The target is a DUF3168 domain-containing protein.

Target sequence: MVNPDLELQGAIVARLKARAGLTAKVAQRIYDRPPTNAPFPYVEYGESQVIRDDVGCLKSNLIYVTIHVWSQYSGGFKELKELIHEVVEALDEAPLVLPSHRLISITRQDTRHFKDPDEVTTHGVVEFVARVETPA

Starting binder sequence: GRERFLRRKARLEAEIEELGVGKAARDYLEFQADYYERRRGKPLARLAEAIVDRDLARLERFLERKR

Predicted starting complex, target first:
Amino acid sequence: MVNPDLELQGAIVARLKARAGLTAKVAQRIYDRPPTNAPFPYVEYGESQVIRDDVGCLKSNLIYVTIHVWSQYSGGFKELKELIHEVVEALDEAPLVLPSHRLISITRQDTRHFKDPDEVTTHGVVEFVARVETPA
Amino acid sequence: GRERFLRRKARLEAEIEELGVGKAARDYLEFQADYYERRRGKPLARLAEAIVDRDLARLERFLERKR
């Protein structure tokens, strides 16, 4: 049986790669570990945390996941906000199917965006919480 | 924990001033510090700390290039 955090990651990445509005901007640049000098824009699968939260007899986890988006659009946050929108639309309340666990829900928590110190690179962070049940 | 974060922040503030790299670096540091403080003592504090640690490392690399 595979770790639910890992199965969720696989499902999230597959869902993002299937979002035409997103891939029109980033192509297949959806990374777990971005290569050195990755071309902009791109998406990065970020930090996660698994918190056990059983419901009665059901083994259940809350899995918090961050998705990072990166842009070097010269005119401000327009491209970055479009990337954030596509990520949110792809994942918020998405009916993801996991190989050996059951996704109960995935919900967007927060978004934030800011400019890097170089004043050229912009960075967005989209936070999700997923509830995942593991069958007995 | 928080003590280590505050020492790191203070060191970065001094370096930004010393190098004269301007408002953008200062704003970036304050944005990360504000996010850290908003999440401290809350359920996702450890996740927020990991995100902030990564972002502060990016600032440190930027400042190193400015020396």
């Amino acid at each position: 049986m595979v770790n639910p955090d890992l199965e969720l990651q696989g499902a999230i990445v597959a869902r993002l790669k299937a979002r035409a509005g997103l891939t029109a901007k980033v192509a297949q640049r959806i990374y777990d570990r971005p290569p050195t000098n990755a071309p902009f824009p791109y998406v990065e699968y970020g930090e996660s945390q698994v918190i056990r939260d059983d419901v009665g007899c059901l083994k259940s986890n809350l899995i918090y996941v961050t998705i990072h988006v990166w842009s070097q659009y010269s005119g401000g946050f327009k491209e970055l906000k479009e990337l954030i929108h596509e990520v949110v639309e792809a994942l918020d309340e998405a009916p993801l199917v996991l190989p050996s666990h059951r996704l109960i829900s995935i919900t967007r928590q927060d978004t934030r965006h800011f400019k890097d110190p170089d004043e050229v690179t912009t960075h967005g962070v989209v936070e999700f919480v997923a509830r995942v049940e593991t069958p007995a | 924990g928080r003590e280590r974060f505050l020492r790191r922040k203070a060191r970065l503030e001094a370096e930004i001033e010393e190098l004269g790299v301007g408002k953008a670096a200062r704003d970036y540091l304050e944005f990360q510090a504000d996010y850290y403080e908003r999440r401290r003592g809350k359920p996702l504090a450890r996740l927020a700390e990991a995100i902030v640690d990564r972002d502060l490392a990016r600032l440190e690399r930027f400042l190193e290039r400015k020396r």

All structures and binding outcomes here are computed predictions, not measurements.

## Trial 1: Position 47

With histidine in place of Leu47, in helix 3, the design is a poorer predicted binder. The leucine lies against the target's strand residues Glu47, Ser48, Gln49 and Thr66. Histidine leaves Ser48, reaches Tyr64 and Val65, and hydrogen-bonds to Thr66 and, through its backbone, to Gln49. These gains do not explain the decline, though the ring may fit less comfortably than a branched side chain. The starting sequence remains the working design.

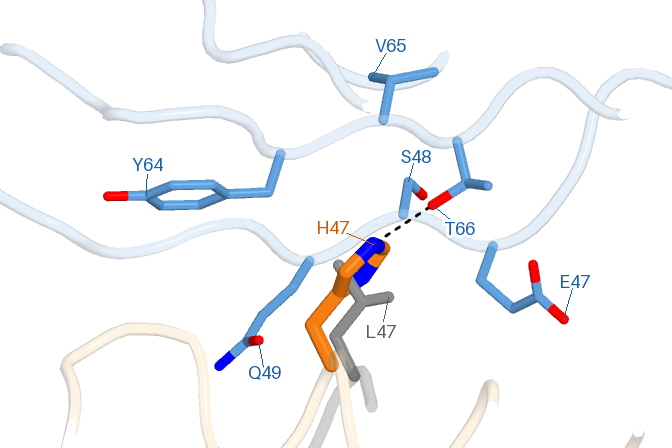
Histidine (orange) in place of binder Leu47 (gray), with target Glu47, Ser48, Gln49, Tyr64, Val65 and Thr66 in blue. Throughout, dashed lines are the polar contacts of just the one model drawn; the discussion ignores those that don't recur across predictions.

## Trial 2: Position 24

Glutamate in place of Ala24, in helix 2, is predicted to diminish binding. The alanine touches Glu119 in a target loop. Glutamate keeps that contact but brings two negative charges close together, so repulsion is the likely cost. Alanine stays.

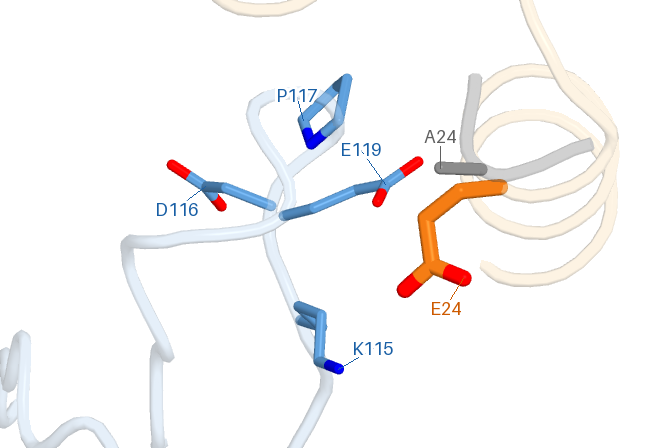
Glutamate in place of binder Ala24, beside target Lys115, Asp116, Pro117 and Glu119.

## Trial 3: Positions 24, 46 and 47

This trial puts methionine in place of Ala24, lysine in place of Arg46 and methionine in place of Leu47. The modelled interface deteriorates. Met24 adds contacts with target Lys115 and Pro117, while Lys46, like the arginine, only grazes target Gln49. Met47 keeps leucine's partners and adds target Tyr64 and a backbone hydrogen bond to Gln49. The contacts offer no clear cause, and no single mutation can be blamed. All three are dropped.

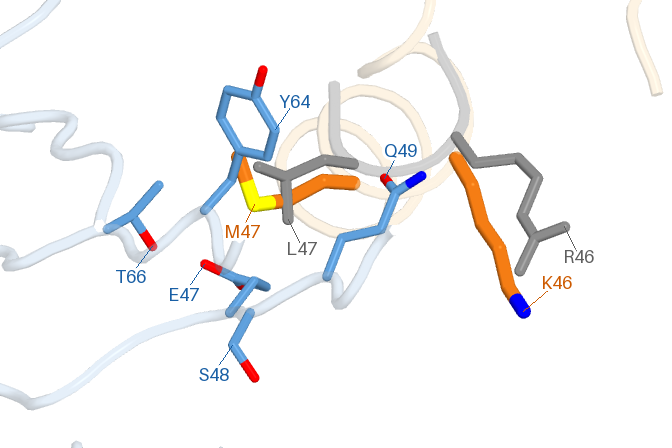
Methionine in place of binder Leu47 and lysine in place of Arg46, with target Glu47, Ser48, Gln49, Tyr64 and Thr66.

## Trial 4: Positions 28, 35 and 59

With leucine in place of both Tyr28 and Tyr35, and glutamate in place of Leu59, the design is predicted to bind far more weakly. In helix 2, Leu28 still meets target Phe114 and Pro117 but loses Asp116. Leu35 stays against target Arg112 but lacks the hydroxyl that hydrogen-bonds to Glu127. In helix 3, Glu59 sets a charge against the nonpolar ring of target Pro117. Each change could be costly, but their effects cannot be separated, and none is kept.

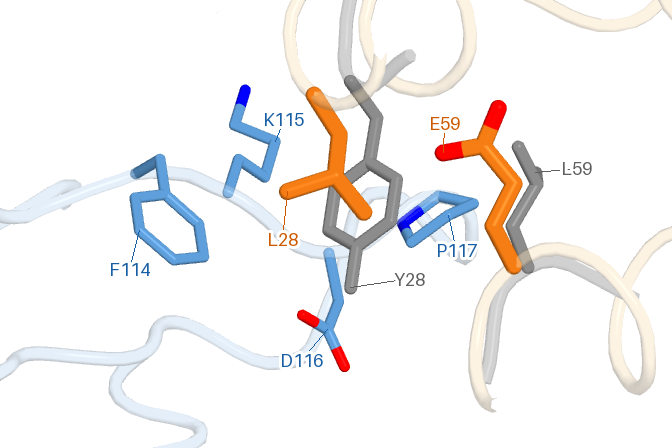
Leucine in place of binder Tyr28 and glutamate in place of Leu59, near target Phe114, Lys115, Asp116 and Pro117.

## Trial 5: Position 62

Glutamine in place of Phe62, in helix 3, makes a poorer predicted binder. The phenyl ring covers Pro117 and Asp118 in the target loop, whereas glutamine reaches only Pro117. A flexible polar side chain probably shields this patch less well than a broad hydrophobic ring. Phe62 is retained.

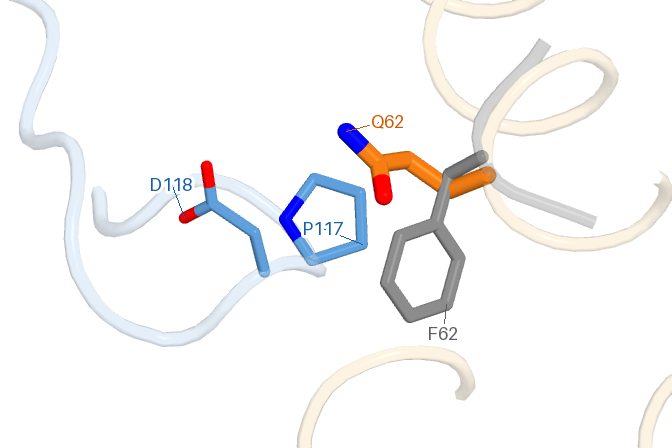
Glutamine in place of binder Phe62, next to target Pro117 and Asp118.

## Trial 6: Position 55

Leucine in place of Asp55, in helix 3, is predicted to boost binding. The aspartate makes only glancing contact with target Phe114 and His123, while leucine settles against both rings. Binder Ala24 also gains contact with target Pro117. A carboxylate is costly to remove from water, so the gain plausibly comes from offering these rings a hydrophobic partner. Leu55 enters the working design.

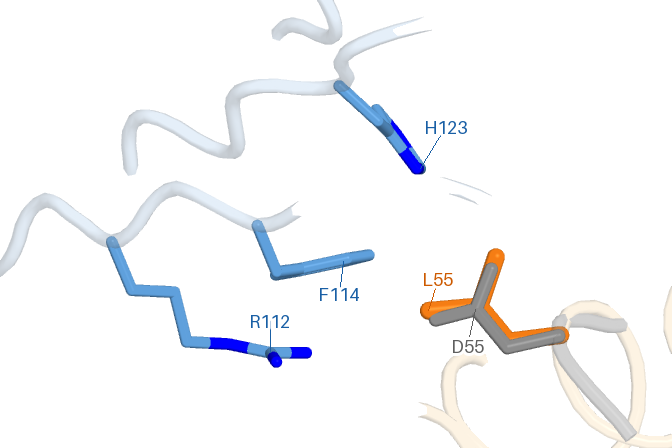
Leucine in place of binder Asp55, with target Arg112, Phe114 and His123.

## Trial 7: Position 57

Arginine in place of Ala57 leaves predicted binding about the same. Neither side chain makes lasting contact with the target from this helix 3 position, which probably explains why the extra size and charge matter so little. The mutation is not adopted here.

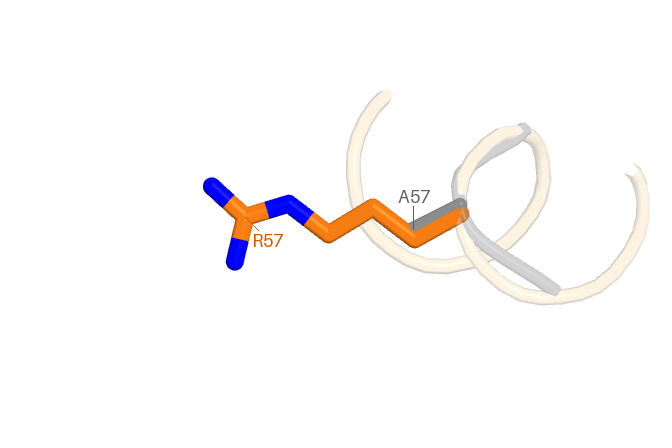
Arginine in place of binder Ala57, with no target residue near enough to be drawn.

## Trial 8: Position 31

With glutamate in place of Phe31, in helix 2, the modelled interface improves. Phenylalanine rests on target Arg112 and Phe114. Glutamate preserves the contact with Phe114 and forms a salt bridge with Arg112, which appears to suit the arginine better than an aromatic neighbour does. Unlike the glutamate tried at position 24, this one meets an opposite charge. Glu31 joins Leu55 in the working design.

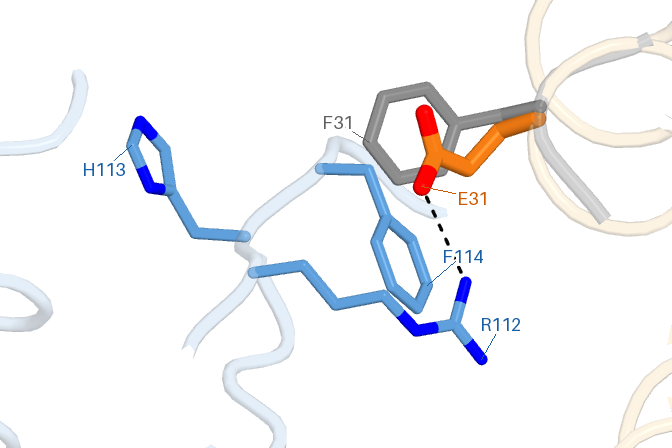
Glutamate in place of binder Phe31, alongside target Arg112, His113 and Phe114.

## Trial 9: Position 62

Lysine in place of Phe62 gives a design predicted to bind more weakly. Like glutamine, lysine keeps target Pro117 and loses Asp118, and it forms no salt bridge with that aspartate despite its positive charge. Together the two results suggest that the ring's broad surface is what counts here. Phenylalanine stays.

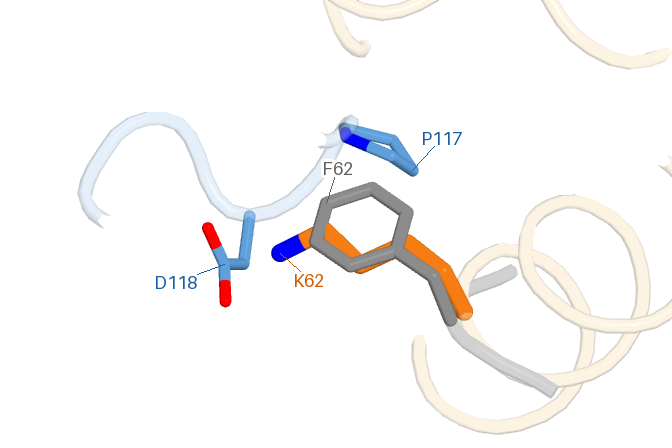
Lysine in place of binder Phe62, beside target Pro117 and Asp118.

## Trial 10: Position 4

Glutamate in place of Arg4 has no appreciable effect on predicted binding. This helix 1 position has no persistent contact with the target before or after, so the charge reversal presumably goes unfelt at the interface. The working design keeps Arg4.

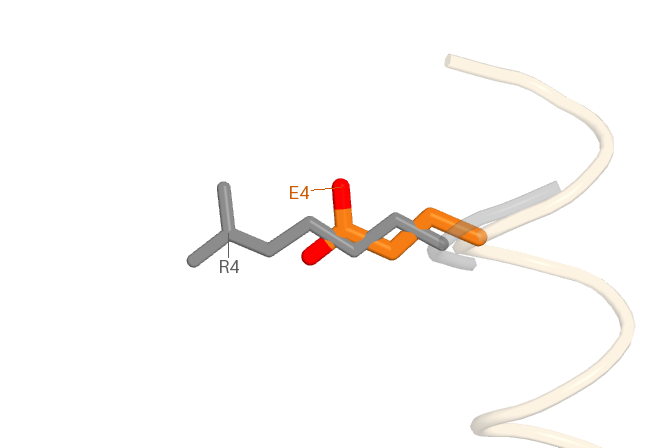
Glutamate in place of binder Arg4, with no target residue close enough to appear.

## Trial 11: Position 47

With asparagine in place of Leu47, the design is predicted to bind about as tightly as before. Asparagine keeps target Glu47 and Ser48, gives up both the packing and the backbone hydrogen bond with Gln49, and hydrogen-bonds to the backbone of Tyr64. Elsewhere, binder Pro43 meets target Tyr64 and binder Ile51 meets target His68, so gains may offset losses. Asparagine resembles leucine in outline more than histidine does, hinting that shape matters more here than polarity. Leu47 remains.

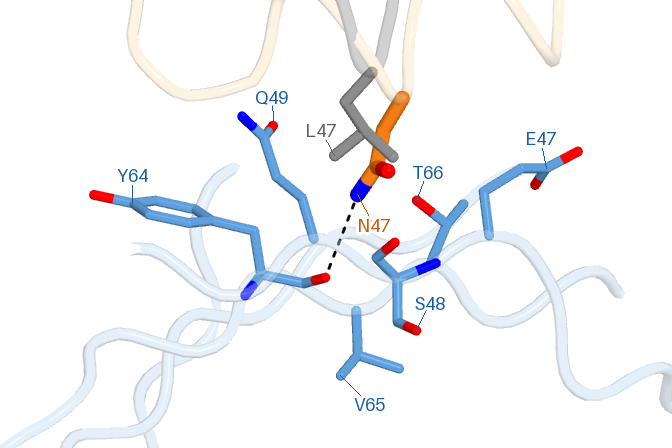
Asparagine in place of binder Leu47, among target Glu47, Ser48, Gln49, Tyr64, Val65 and Thr66.

## Trial 12: Position 24

Valine in place of Ala24 makes neither a better nor a poorer predicted binder. Alanine already touches target Pro117 and Glu119, and valine adds Lys115. A small uncharged replacement seems to be tolerated, but the extra contact brings no evident benefit, and alanine is kept.

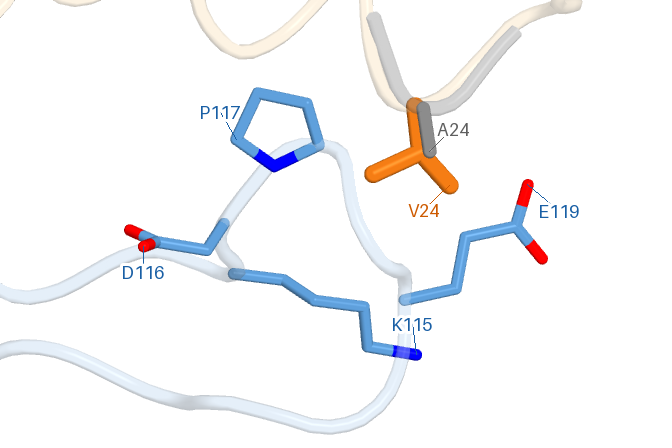
Valine in place of binder Ala24, near target Lys115, Asp116, Pro117 and Glu119.

## Trial 13: Positions 28, 51 and 54

The binder receives leucine in place of Tyr28, histidine in place of Ile51 and glutamine in place of Arg54. The modelled interface deteriorates sharply. Leu28 again loses target Asp116, and His51, in helix 3, keeps target Thr66 but loses Glu47. Arg54 forms salt bridges with target Glu44 and Glu47 and a hydrogen bond to His68, whereas glutamine offers only a hydrogen bond to Glu47.

Losing that charge pairing is a plausible cause, but Leu28 also features in the large decline of trial 4, and neither trial isolates a mutation. The working design is unchanged.

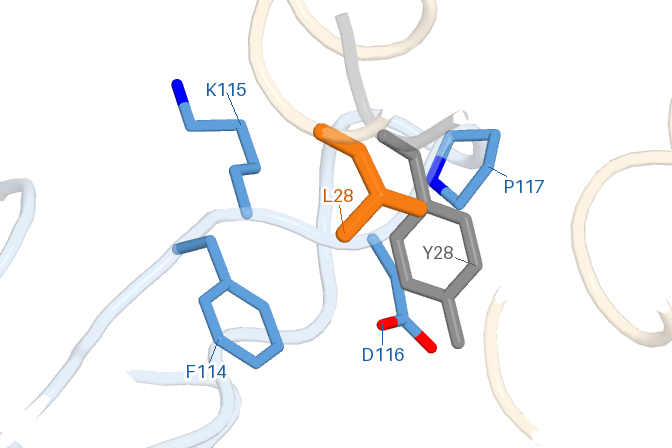
Leucine in place of binder Tyr28, with target Phe114, Lys115, Asp116 and Pro117.

## Trial 14: Position 25

Leucine in place of Ala25, in helix 2, is predicted to diminish binding. Alanine only brushes target Pro117, while leucine lies against it. The fuller contact does not explain the result, although added bulk might disturb a proline already served by binder Tyr28, Leu59 and Phe62. Ala25 stays.

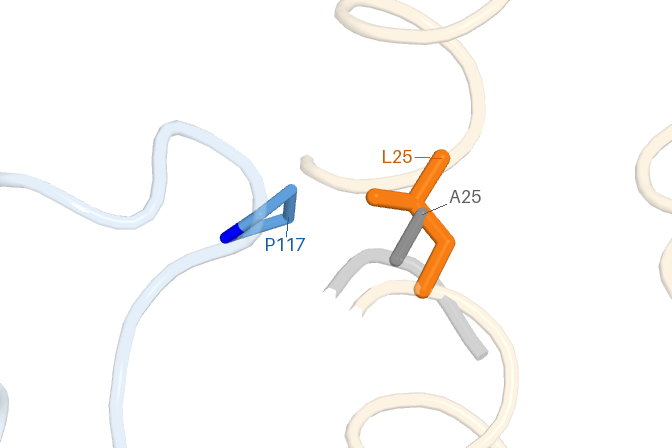
Leucine in place of binder Ala25, next to target Pro117.

## Trial 15: Positions 31, 46 and 51

Tryptophan in place of Glu31, leucine in place of Arg46 and tryptophan in place of Ile51 together make a much poorer predicted binder. Trp31 contacts target Phe114 and Lys115 but trades the salt bridge with Arg112 for a backbone hydrogen bond. Leu46, like arginine, scarcely reaches target Gln49. Trp51 abandons target Glu47 and Thr66 for Arg112, Val125 and Glu127. The lost salt bridge and the bulk of two indole rings may both contribute, in unknown shares. None of the mutations is carried forward.

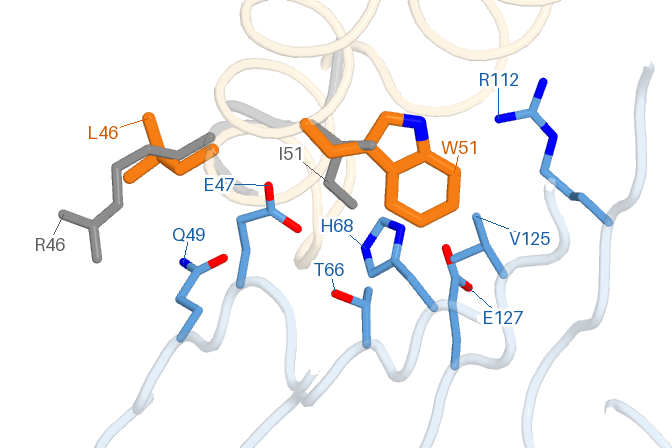
Tryptophan in place of binder Ile51 and leucine in place of Arg46, with target residues including Glu47, Gln49, Thr66, Arg112, Val125 and Glu127.

## Trial 16: Position 55

With glutamine in place of Leu55, the design is predicted to bind far more weakly. Leucine's packing against target Phe114 and His123 gives way to marginal contact with His68 and His123. Both aspartate and neutral glutamine fare worse than leucine, which suggests that this site needs hydrophobic packing and that removing a charge is not enough. Leu55 is retained.

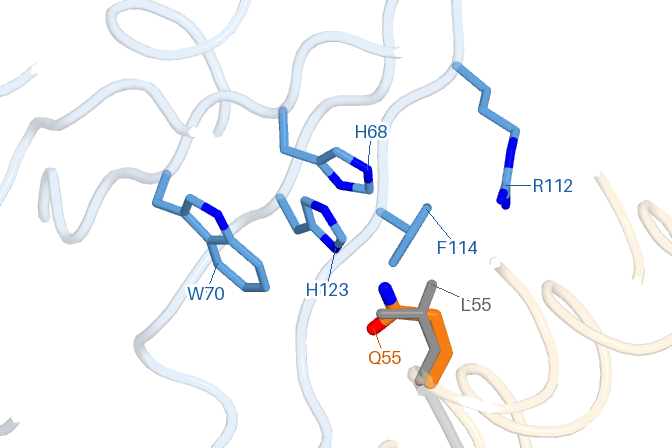
Glutamine in place of binder Leu55, among target His68, Trp70, Arg112, Phe114 and His123.

## Trial 17: Positions 44, 51 and 57

This trial puts asparagine in place of Leu44, leucine in place of Ile51 and arginine in place of Ala57. The design is predicted to bind more tightly. Asn44, in a binder loop, keeps leucine's contact with target Tyr64. Leu51 holds on to target Glu47 and exchanges Thr66 for His68, while Arg57 has no stable target partner. Nearby, binder Pro43 gains contact with target Tyr64 and a backbone hydrogen bond to Gln49, and binder Leu47 picks up target Thr66.

Arg57 alone makes little difference in trial 7, so the benefit probably comes from Asn44, Leu51 or both, perhaps through better seating of the loop and helix 3 on the target's strands. All three mutations enter the working design.

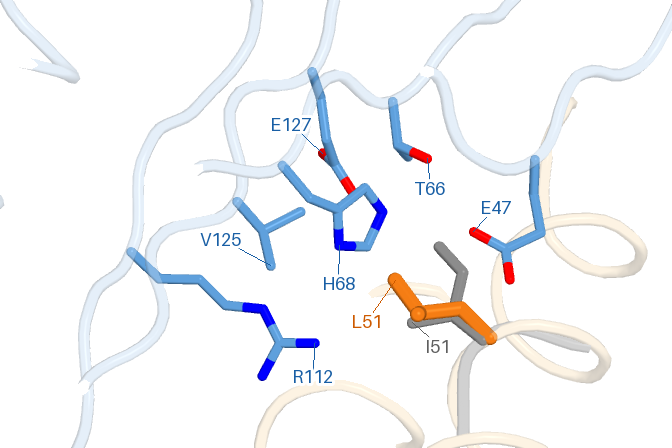
Leucine in place of binder Ile51, with target Glu47, Thr66, His68, Arg112, Val125 and Glu127.

## The resulting design

The best design overall carries Glu31, Asn44, Leu51, Leu55 and Arg57. It is a far better predicted binder than the starting sequence, and its interface is modelled with confidence.

Final binder sequence: GRERFLRRKARLEAEIEELGVGKAARDYLEEQADYYERRRGKPNARLAEALVDRLLRRLERFLERKR

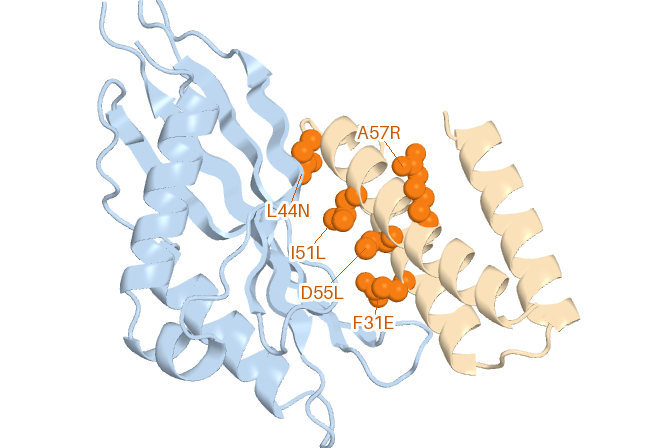
The whole final complex, with the target in pale blue, the binder in pale orange and the side chains that differ from the start as orange spheres.

## What this target wants from a binder

The predictions favor hydrophobic cover for the target's Phe114, His123 and Pro117. The clearest evidence is for leucine at binder position 55 and phenylalanine at 62. Binder Tyr28 and Leu59 share this surface, though they are changed only in combination.

On the target's strands, the models favor complementary charges. Binder Glu31 pairs with target Arg112, a choice supported by a single mutation. In the final model, binder Arg54 also pairs with target Glu44 and Glu47, binder Arg38 and Arg39 with target Asp110, and binder Arg39 and Tyr35 engage target Glu127. Binder Arg58 spans target Trp70 and the loop residue Asp116. Medium-sized side chains appear to suit binder positions 47 (leucine or asparagine) and 51 (leucine or isoleucine), and small ones suit 24 (alanine or valine) and 25 (alanine).

The predictions argue against polar replacements at binder positions 55 and 62, a negative charge at 24 beside target Glu119, leucine at 25 and histidine at 47. Less certainly, they discourage rings at 51, tryptophan at 31, and giving up Tyr28, Tyr35, Arg54 or Leu59. Extra contacts alone do not reliably raise predicted binding, which seems to depend on how well each side chain matches its neighbours in shape and chemistry.